Designing an antibody against a Flavobacteriaceae zinc ribbon protein

The target is a putative zinc ribbon domain-containing protein from Flavobacteriaceae. The site spans loops and helices, mixing aromatic and sulfur-containing side chains with polar and charged ones.

Target sequence: METIRTSKFCQSCGMPMKKDPQHGGLNKDGTKSADYCSYCYVNGEFTFKGNAKEMQAFCKEKMIEQGSSKFLAWLFTRSIPWLSRWRTKGK

The binder is an antibody Fv, whose heavy and light chains start as: VH: QVQLQESGPGLVKPSETLSLTCTVSGGSISGAALSWIRQPPGKGLEWIGYIINGESTNYNPSLKSRVTISVDTSKKQFSLKLSSVTAADTAVYYCARDTPLAFLGVSDIWGQGTMVTVSS VL: QSALTQPASVSGSPGQSITISCTGTSSDVDDDYSVSWYQQHPGKAPKFMIYDDDTRASGVSNRFSGSKSGNTASLTISGLQAEDEADYYCSSYVSSDNAAFGGGTKLTVL

In silico complex, binder last:
């Protein structure tokens, strides 16, 4: 059986896809991305151009700005390098 | 540490354009939704609109024909223009930054608000 | 147009628990949309209390808790204190990716 699935988390920044106000980033053809949130993905392009370590640092910094402790920001951003955007280079 | 501050004229004449700027200090406006909200005196909060990544806008349908939100990333600023104002547009205007948090959700930080009066 | 409905007022005595509801349509407030809660004292800017349905913002007392079931979000304040007397607003993204606020609830501490 073939099913269409939306990722639970943005595969670029890790935010929950169901919490995206626009329900997915915008593909070049105007459809919604199943894998990337609207904060990360516009017109088929990533808004963040850095590497996985830079994304991890960026997300940690934003979590601290929003009031998370340094420990929790580190804890929740540990998984970012394993998101599919950052692991697909070997394919 | 991150602070948002609204600025602009406190008095606007009917039929003119209300223009406000929000300046973000101590943080980034990248990767965020940048919003404007207002509150008429003695009334509730009303969402005006937001812009994500300087490109993707969504405006309150009741205001959409009169609203423009724009971003100046080099100055860490975003702006509201509301055209053809009337006394009904008198309110405290707030800016806000909405930021995705990895694996948690979306969280925001608000400015302190600025009163705008529409009066002849 | 917002479809988020809050009671106009609620009241409670010091030490009690109270709950403020925020109800939307089936497409507005459900498992697919995050609800936030704001506290506003007279003459002050709104204070961000709860985001993502149930997560307290930094510095918010654990007396404040959020929950969501079906199309209804709830803010519960336990151990009610005089300083909790304020207006409370829910907010959510709603259909067509619009944002909306509830009409607000005035909490009176008796």
């Amino acid at each position: 059986m073939e099913t269409i699935r939306t990722s639970k988390f943005c595969q670029s920044c890790g935010m929950p896809m169901k919490k995206d106000p626009q329900h997915g980033g915008l593909n070049k053809d105007g459809t919604k991305s199943a894998d990337y949130c609207s904060y990360c993905y516009v017109n088929g392009e990533f808004t963040f151009k850095g590497n996985a370590k830079e994304m991890q640092a960026f997300c940690k910094e934003k979590m601290i700005e929003q009031g998370s402790s340094k420990f929790l920001a580190w804890l929740f951003t540990r998984s970012i390098p394993w998101l599919s955007r950052w692991r697909t280079k070997g394919k | 540490q991150v602070q948002l501050q609204e600025s602009g004229p406190g008095l606007v004449k009917p039929s003119e354009t209300l223009s406000l700027t929000c300046t973000v200090s101590g943080g980034s406006i990248s990767g965020a939704a940048l919003s404007w909200i207002r509150q008429p005196p003695g009334k509730g909060l009303e969402w005006i609109g937001y812009i994500i990544n300087g490109e993707s806008t969504n405006y309150n349908p009741s205001l959409k024909s009169r609203v423009t939100i724009s971003v100046d990333t080099s100055k860490k600023q975003f702006s509201l223009k509301l055209s053809s104002v009337t006394a009904a547009d008198t309110a405290v205007y707030y800016c806000a930054r909405d930021t995705p948090l990895a694996f948690l959700g979306v969280s925001d930080i608000w400015g302190q608000g600025t009163m705008v009066t529409v009066s002849s | 147009q917002s479809a988020l409905t809050q009671p106009a007022s609620v009241s409670g005595s010091p030490g009690q628990s109270i709950t403020i509801s925020c109800t939307g349509t089936s497409s507005d407030v459900d498992d697919d949309y995050s609800v936030s809660w704001y506290q506003q004292h007279p003459g002050k800017a709104p204070k961000f209390m709860i985001y993502d349905d149930d997560t307290r913002a930094s510095g918010v007392s654990n007396r404040f808790s959020g929950s969501k079931s079906g199309n209804t979000a709830s803010l519960t304040i336990s151990g009610l204190q005089a300083e909790d007397e304020a207006d409370y607003y829910c907010s959510s993204y709603v259909s067509s990716d619009n944002a909306a606020f509830g009409g607000g609830t005035k909490l009176t501490v008796l």

Numbering runs sequentially along each chain. Binder residues are marked heavy or light, and all others belong to the target. Each variant is built on and compared with the working design, the best so far. All structures and binding effects are computed, not measured.

1. Do heavy Gly31→Met and light Tyr33→Phe strengthen the binder's hold on the target? Yes, predicted binding strengthens, and both changes are kept. Heavy Gly31 only grazes Tyr39, whereas methionine nestles against Cys13, Cys40, Phe48, Met55 and Phe58. Light residue 33 loses its hydroxyl, along with its hydrogen bond and packing with His23. Filling the hydrophobic pocket plausibly outweighs that loss, though neither change is tested alone.

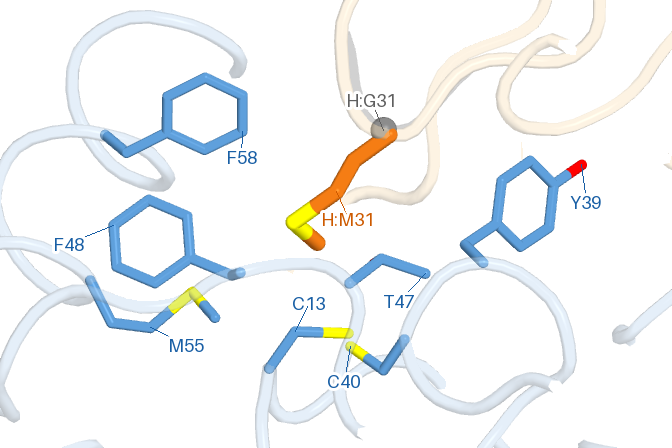
Heavy Gly31→Met among Cys13, Cys40, Phe48, Met55 and Phe58, with the old side chain gray, the new one orange and target residues blue. Throughout, dashed lines are the polar contacts of just the one model drawn; the discussion ignores those that don't recur across predictions.

2. True or false: heavy Ser30→Ile with heavy Pro100→Leu makes a weaker binder. True, it is predicted to be far weaker, and the working design stands. Heavy Ser30 merely brushes Phe58 and Lys62, while heavy Pro100 rests on Met15 and Tyr39. The variant cannot be placed reliably on the target, perhaps because the heavy CDR3 loop needs proline's compact, rigid ring.

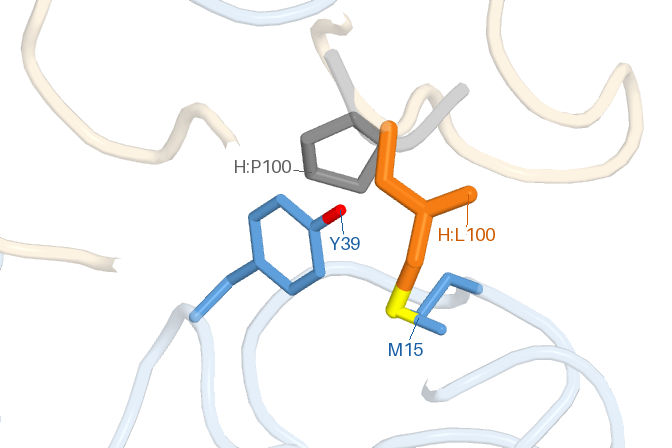
Heavy Pro100→Leu beside Met15 and Tyr39.

3. Do heavy Pro100→Val and heavy Val106→Tyr raise, lower or preserve binding? They lower predicted binding sharply and are dropped. Heavy Val106 sits at the edge of Met15, Lys19 and Tyr39, sharing a surface with the proline. No dependable complex emerges. Tyrosine may crowd this space, or losing proline may reshape the loop.

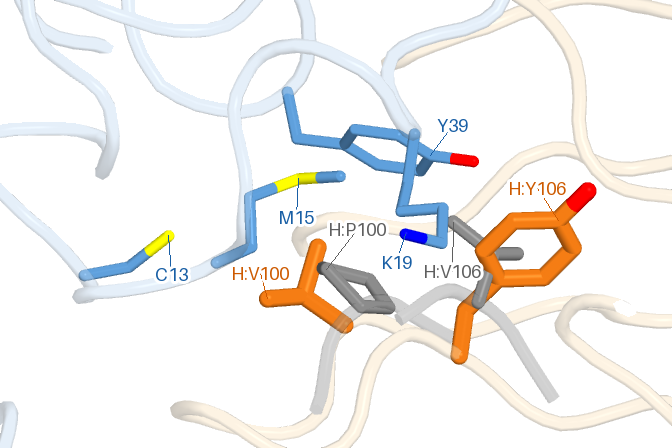
Heavy Pro100→Val and heavy Val106→Tyr with Cys13, Met15, Lys19 and Tyr39.

4. Is the binder improved by light Asp32→Thr? It appears not; modelled binding worsens, and the variant is set aside. This CDR1 residue trades contact with Lys18 for His23 and gives up a charge that may suit the lysine. Some packing appears elsewhere, but heavy Ile52 leaves Gln22 and Tyr39, and heavy Asn53 loses its hydrogen bond to the Ser38 backbone.

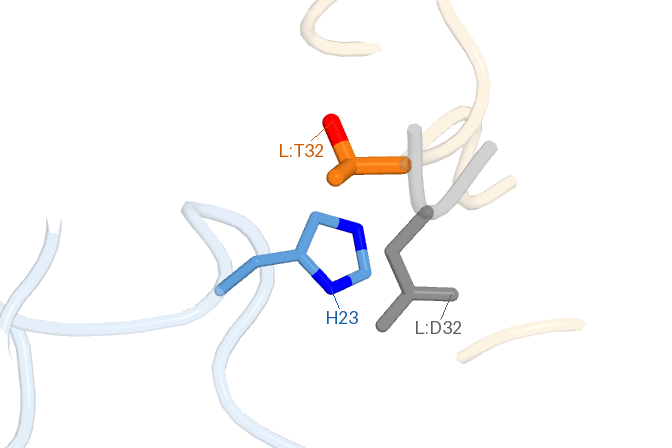
Light Asp32→Thr, superimposed beside His23.

5. Would you expect heavy Met31→Gly, heavy Asp108→Glu and light Asp30→Gly to loosen the hold? Yes, the computed hold loosens greatly, and none is kept. Heavy Asp108 scarcely reaches Gln66, and light Asp30 has no lasting contact. Emptying methionine's pocket is therefore the likeliest cause, although the variant's placement is uncertain.

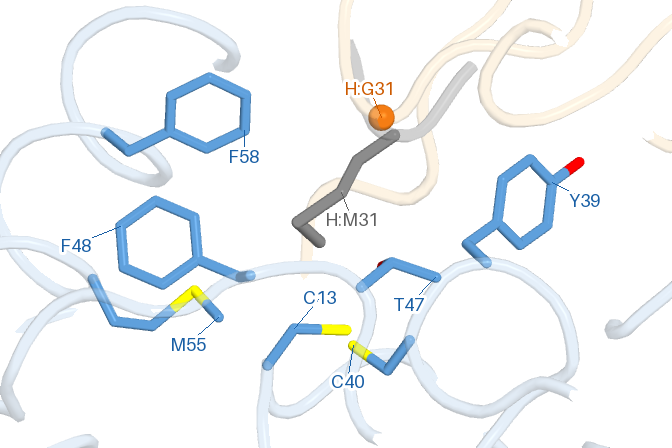
Heavy Met31→Gly, superimposed near Cys13, Phe48, Met55 and Phe58.

6. Does heavy Ser107→Tyr strengthen the hold? No, predicted binding gets much weaker, so serine stays. It lies against Gln66 and hydrogen bonds to it through both backbone and side chain. The new contacts are unresolved, but an aromatic ring is probably too large for this close polar fit.

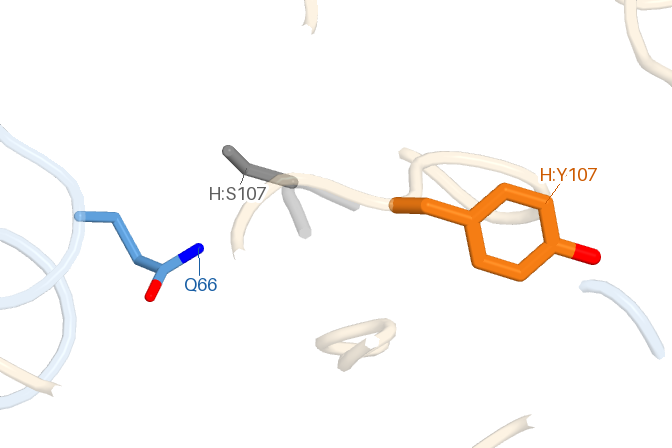
Heavy Ser107→Tyr, superimposed beside Gln66.

7. True or false: heavy Leu104→Asp with light Tyr93→Ile weakens the binder. True, expected binding falls steeply, and both are discarded. Heavy Leu104 leans on Met63 and Phe76, and light Tyr93 on Pro21. No clear binding arrangement remains. Burying a charge against nonpolar side chains is likely costly, and losing the ring against proline may add to the damage.

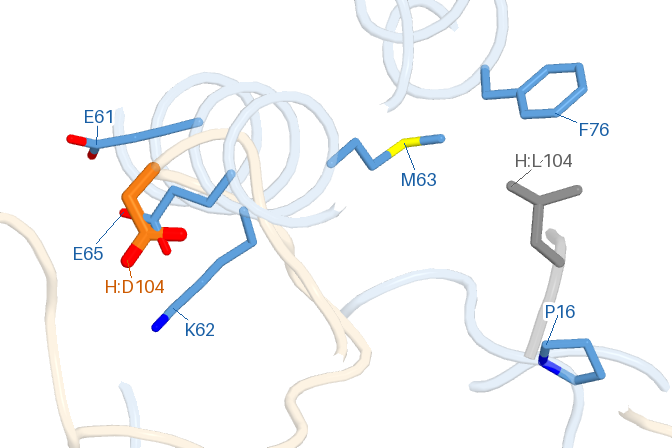
Heavy Leu104→Asp, superimposed near Pro16, Met63 and Phe76.

8. Do heavy Asn53→Arg, heavy Arg97→Met and heavy Phe103→Tyr raise, lower or preserve binding? They lower it greatly in the prediction and are not kept. Heavy Asn53 hydrogen bonds to the Ser38 and Tyr39 backbones. Heavy Arg97 forms a salt bridge with Glu65 and a hydrogen bond with Gln66. Heavy Phe103 fits against Phe9, Gly14 and Phe76. Methionine cannot keep the salt bridge, and a hydroxyl may suit the aromatic patch poorly, but without a reliable complex the causes stay tangled.

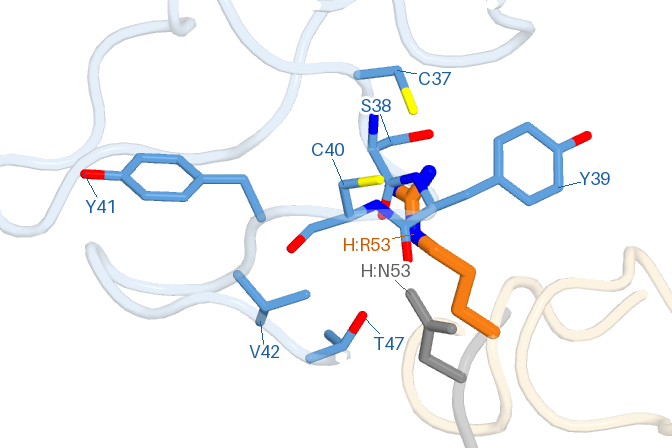
Heavy Asn53→Arg, superimposed near Ser38, Tyr39 and Thr47.

9. Is the binder improved by heavy Ala33→Tyr, heavy Gly54→Val, light Asp32→Thr and light Asp97→Tyr? It appears so; predicted binding rises, and all four join the working design. Heavy Tyr33 keeps alanine's contact with Tyr39 and adds a hydrogen bond to Ser38. Light Thr32 leaves Lys18 for His23, now with a backbone hydrogen bond. Light Tyr97 just reaches Gln22 and Lys32, while heavy residue 54 still has no steady partner. Heavy Asp98 gains a hydrogen bond to Tyr39, and heavy Asn53 loses its bonds to the target backbone. Since the threonine alone is unfavorable, its companions presumably offset or alter its effect.

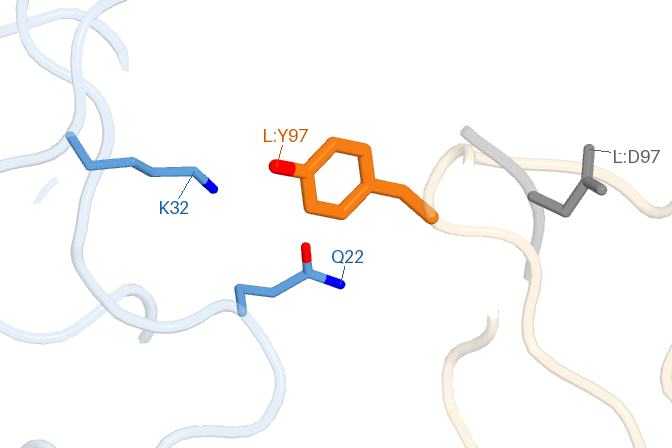
Light Asp97→Tyr, superimposed beside Gln22 and Lys32.

10. Would you expect heavy Pro100→Lys to loosen the hold? Yes, the modelled hold loosens, so proline remains. Lysine still meets Met15 and Tyr39 but misses Cys13, and heavy Met31 slips from Cys13 and Cys40. A long, charged side chain here seems to disturb the neighboring pocket too.

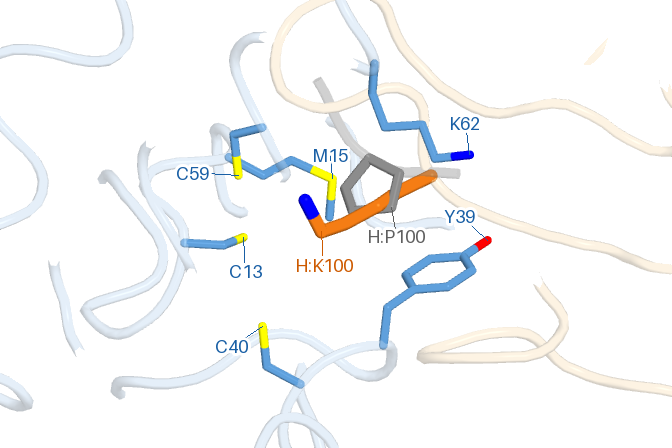
Heavy Pro100→Lys with Cys13, Met15, Tyr39 and Cys40.

11. Do heavy Met31→Gly and heavy Asp98→Met strengthen the hold? No, computed binding gets far weaker, and the working design is unchanged. Glycine cannot fill the hydrophobic pocket, and methionine is a poor substitute for aspartate in hydrogen bonding to Tyr39. Either loss could explain why no convincing complex forms.

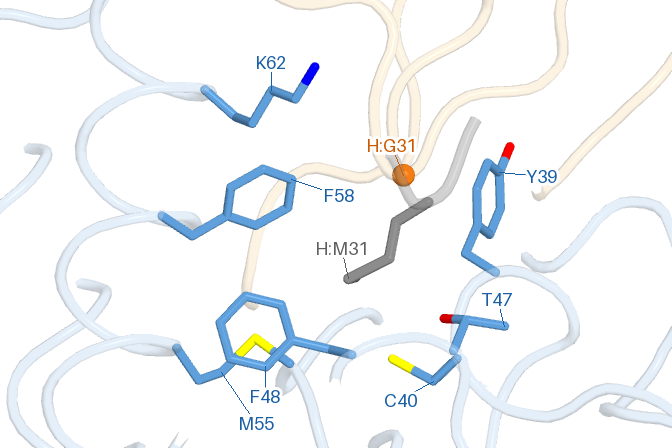
Heavy Met31→Gly with Cys40, Phe48, Met55 and Phe58.

12. True or false: heavy Met31→Leu, heavy Pro100→Ile, heavy Phe103→Trp and light Tyr97→His make a weaker binder. True, it is predicted to be much weaker, and all four are dropped. Light Tyr97 only skims the target, but the three heavy residues fit against Phe48, Met15 and Phe76 respectively, among others. Their replacements are also hydrophobic, which suggests that shape matters, though the new contacts cannot be established.

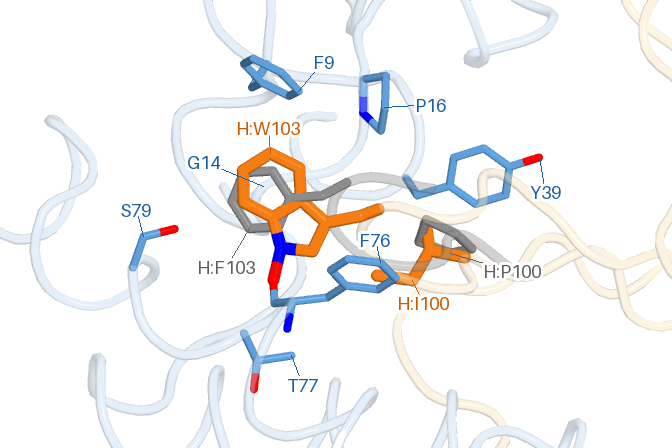
Heavy Phe103→Trp and heavy Pro100→Ile with Phe9, Gly14, Tyr39 and Phe76.

13. Does heavy Val106→Ile raise, lower or preserve binding? It raises predicted binding and is carried forward. Isoleucine retains valine's contact with Tyr39 and extends to Pro21. One extra carbon apparently fills a small gap while keeping the branched shape.

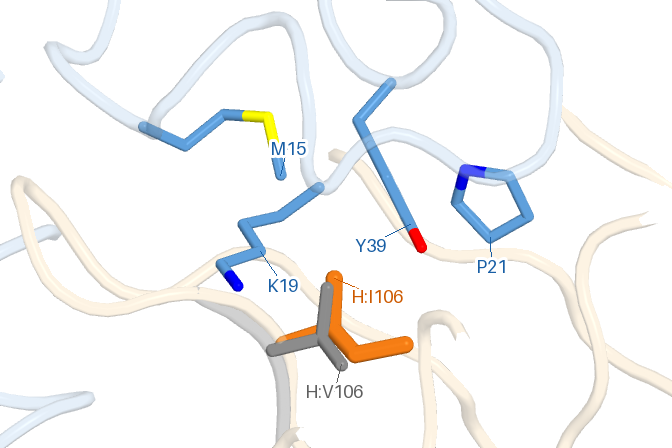
Heavy Val106→Ile with Met15, Lys19, Pro21 and Tyr39.

14. Is the binder improved by light Ser58→Pro and light Ser96→Tyr? It appears not; modelled binding barely shifts, and both serines stay. Tyrosine turns a faint touch on Lys32 into packing, but proline forfeits a hydrogen bond to the Gln66 backbone, and light Asp52 loses its salt bridge with Lys18. The gain and losses may cancel.

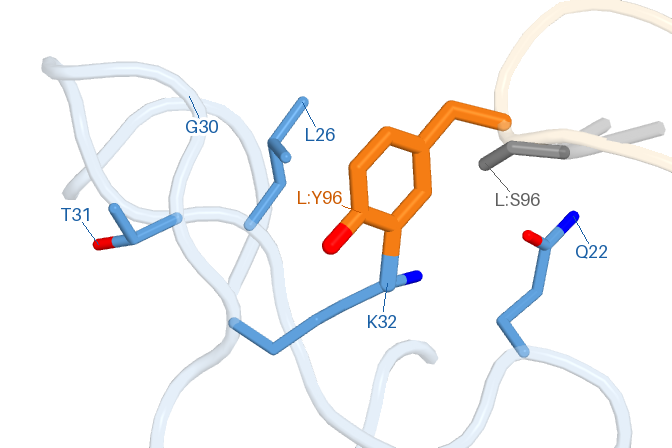
Light Ser96→Tyr near Gln22, Leu26 and Lys32.

15. Would you expect heavy Ile52→Leu, heavy Asp98→Glu and light Ala99→Lys to loosen the hold? No, the predicted hold tightens, and all three are kept. Heavy Leu52 stays on Val42 but leaves Tyr39, heavy Glu98 preserves the hydrogen bond to Tyr39, and light residue 99 has no stable contact before or after. Light Tyr93 gains a hydrogen bond to Gln22, which may help, but the changed residues' own contacts do not explain the gain.

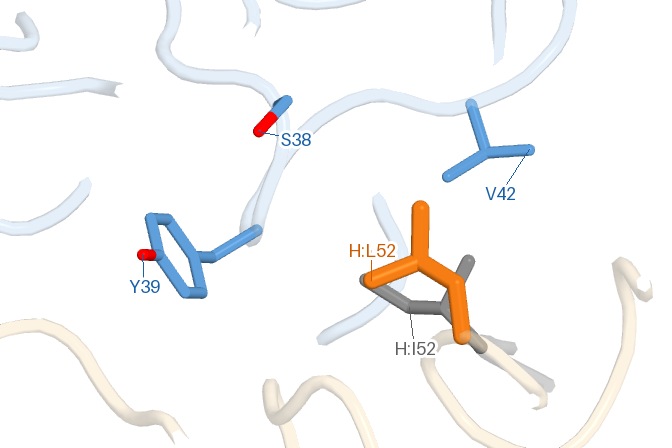
Heavy Ile52→Leu with Ser38, Tyr39 and Val42.

16. Do heavy Tyr33→Gly, heavy Asn53→Phe and light Thr32→Asn strengthen the hold? No, expected binding gets far weaker, and none is adopted. Glycine removes a side chain that touches Gln22 and Tyr39 and hydrogen bonds to Ser38. The other changes put larger groups where heavy Asn53 meets Thr47 and light Thr32 meets His23. With the variant's position unclear, any of these may contribute.

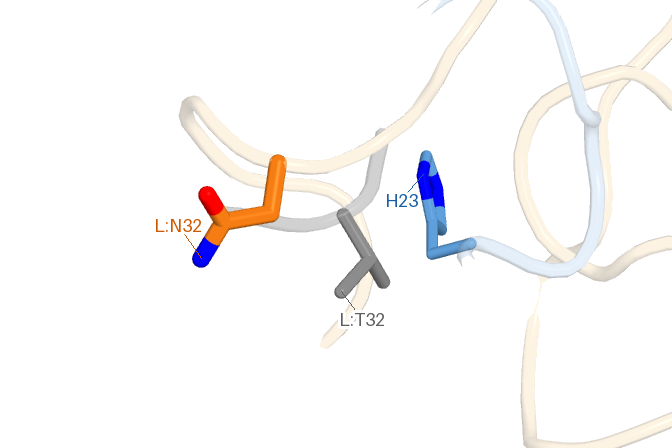
Light Thr32→Asn, superimposed beside His23.

The best design is variant 15, predicted to bind far better than the start, with a confidently modelled interface. It carries heavy Met31, Tyr33, Leu52, Val54, Glu98 and Ile106, and light Thr32, Phe33, Tyr97 and Lys99.

Its sequence is: VH: QVQLQESGPGLVKPSETLSLTCTVSGGSISMAYLSWIRQPPGKGLEWIGYILNVESTNYNPSLKSRVTISVDTSKKQFSLKLSSVTAADTAVYYCARETPLAFLGISDIWGQGTMVTVSS VL: QSALTQPASVSGSPGQSITISCTGTSSDVDDTFSVSWYQQHPGKAPKFMIYDDDTRASGVSNRFSGSKSGNTASLTISGLQAEDEADYYCSSYVSSYNKAFGGGTKLTVL

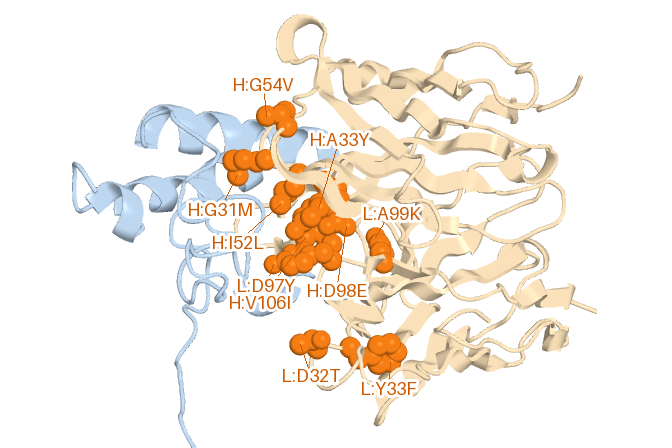
The whole final complex, with the target pale blue, the binder pale orange and side chains that differ from the start as orange spheres.

The predictions favor a closely fitted hydrophobic core supplied by the heavy chain: heavy Met31 in the pocket around Phe48, heavy Pro100 on Cys13, Met15 and Tyr39, heavy Phe103 against Phe9 and Phe76, heavy Leu104 on Met63, and heavy Ile106 on Tyr39. Around it they favor hydrogen bonding partners, with heavy Tyr33 at Ser38, an acid at heavy 98 for Tyr39, a small heavy Ser107 at Gln66, and light Tyr93 at Gln22. Opposite charges pair heavy Arg97 with Glu65, and light Asp52 with Lys18 and Lys19.

Single changes argue for isoleucine over valine at heavy 106, and against lysine at heavy 100, tyrosine at heavy 107, and light Thr32 without its accompanying changes. Less directly, combined changes warn against emptying the pocket at heavy 31, putting a charge at heavy 104, or assuming that one hydrophobic side chain can stand in for another in the core.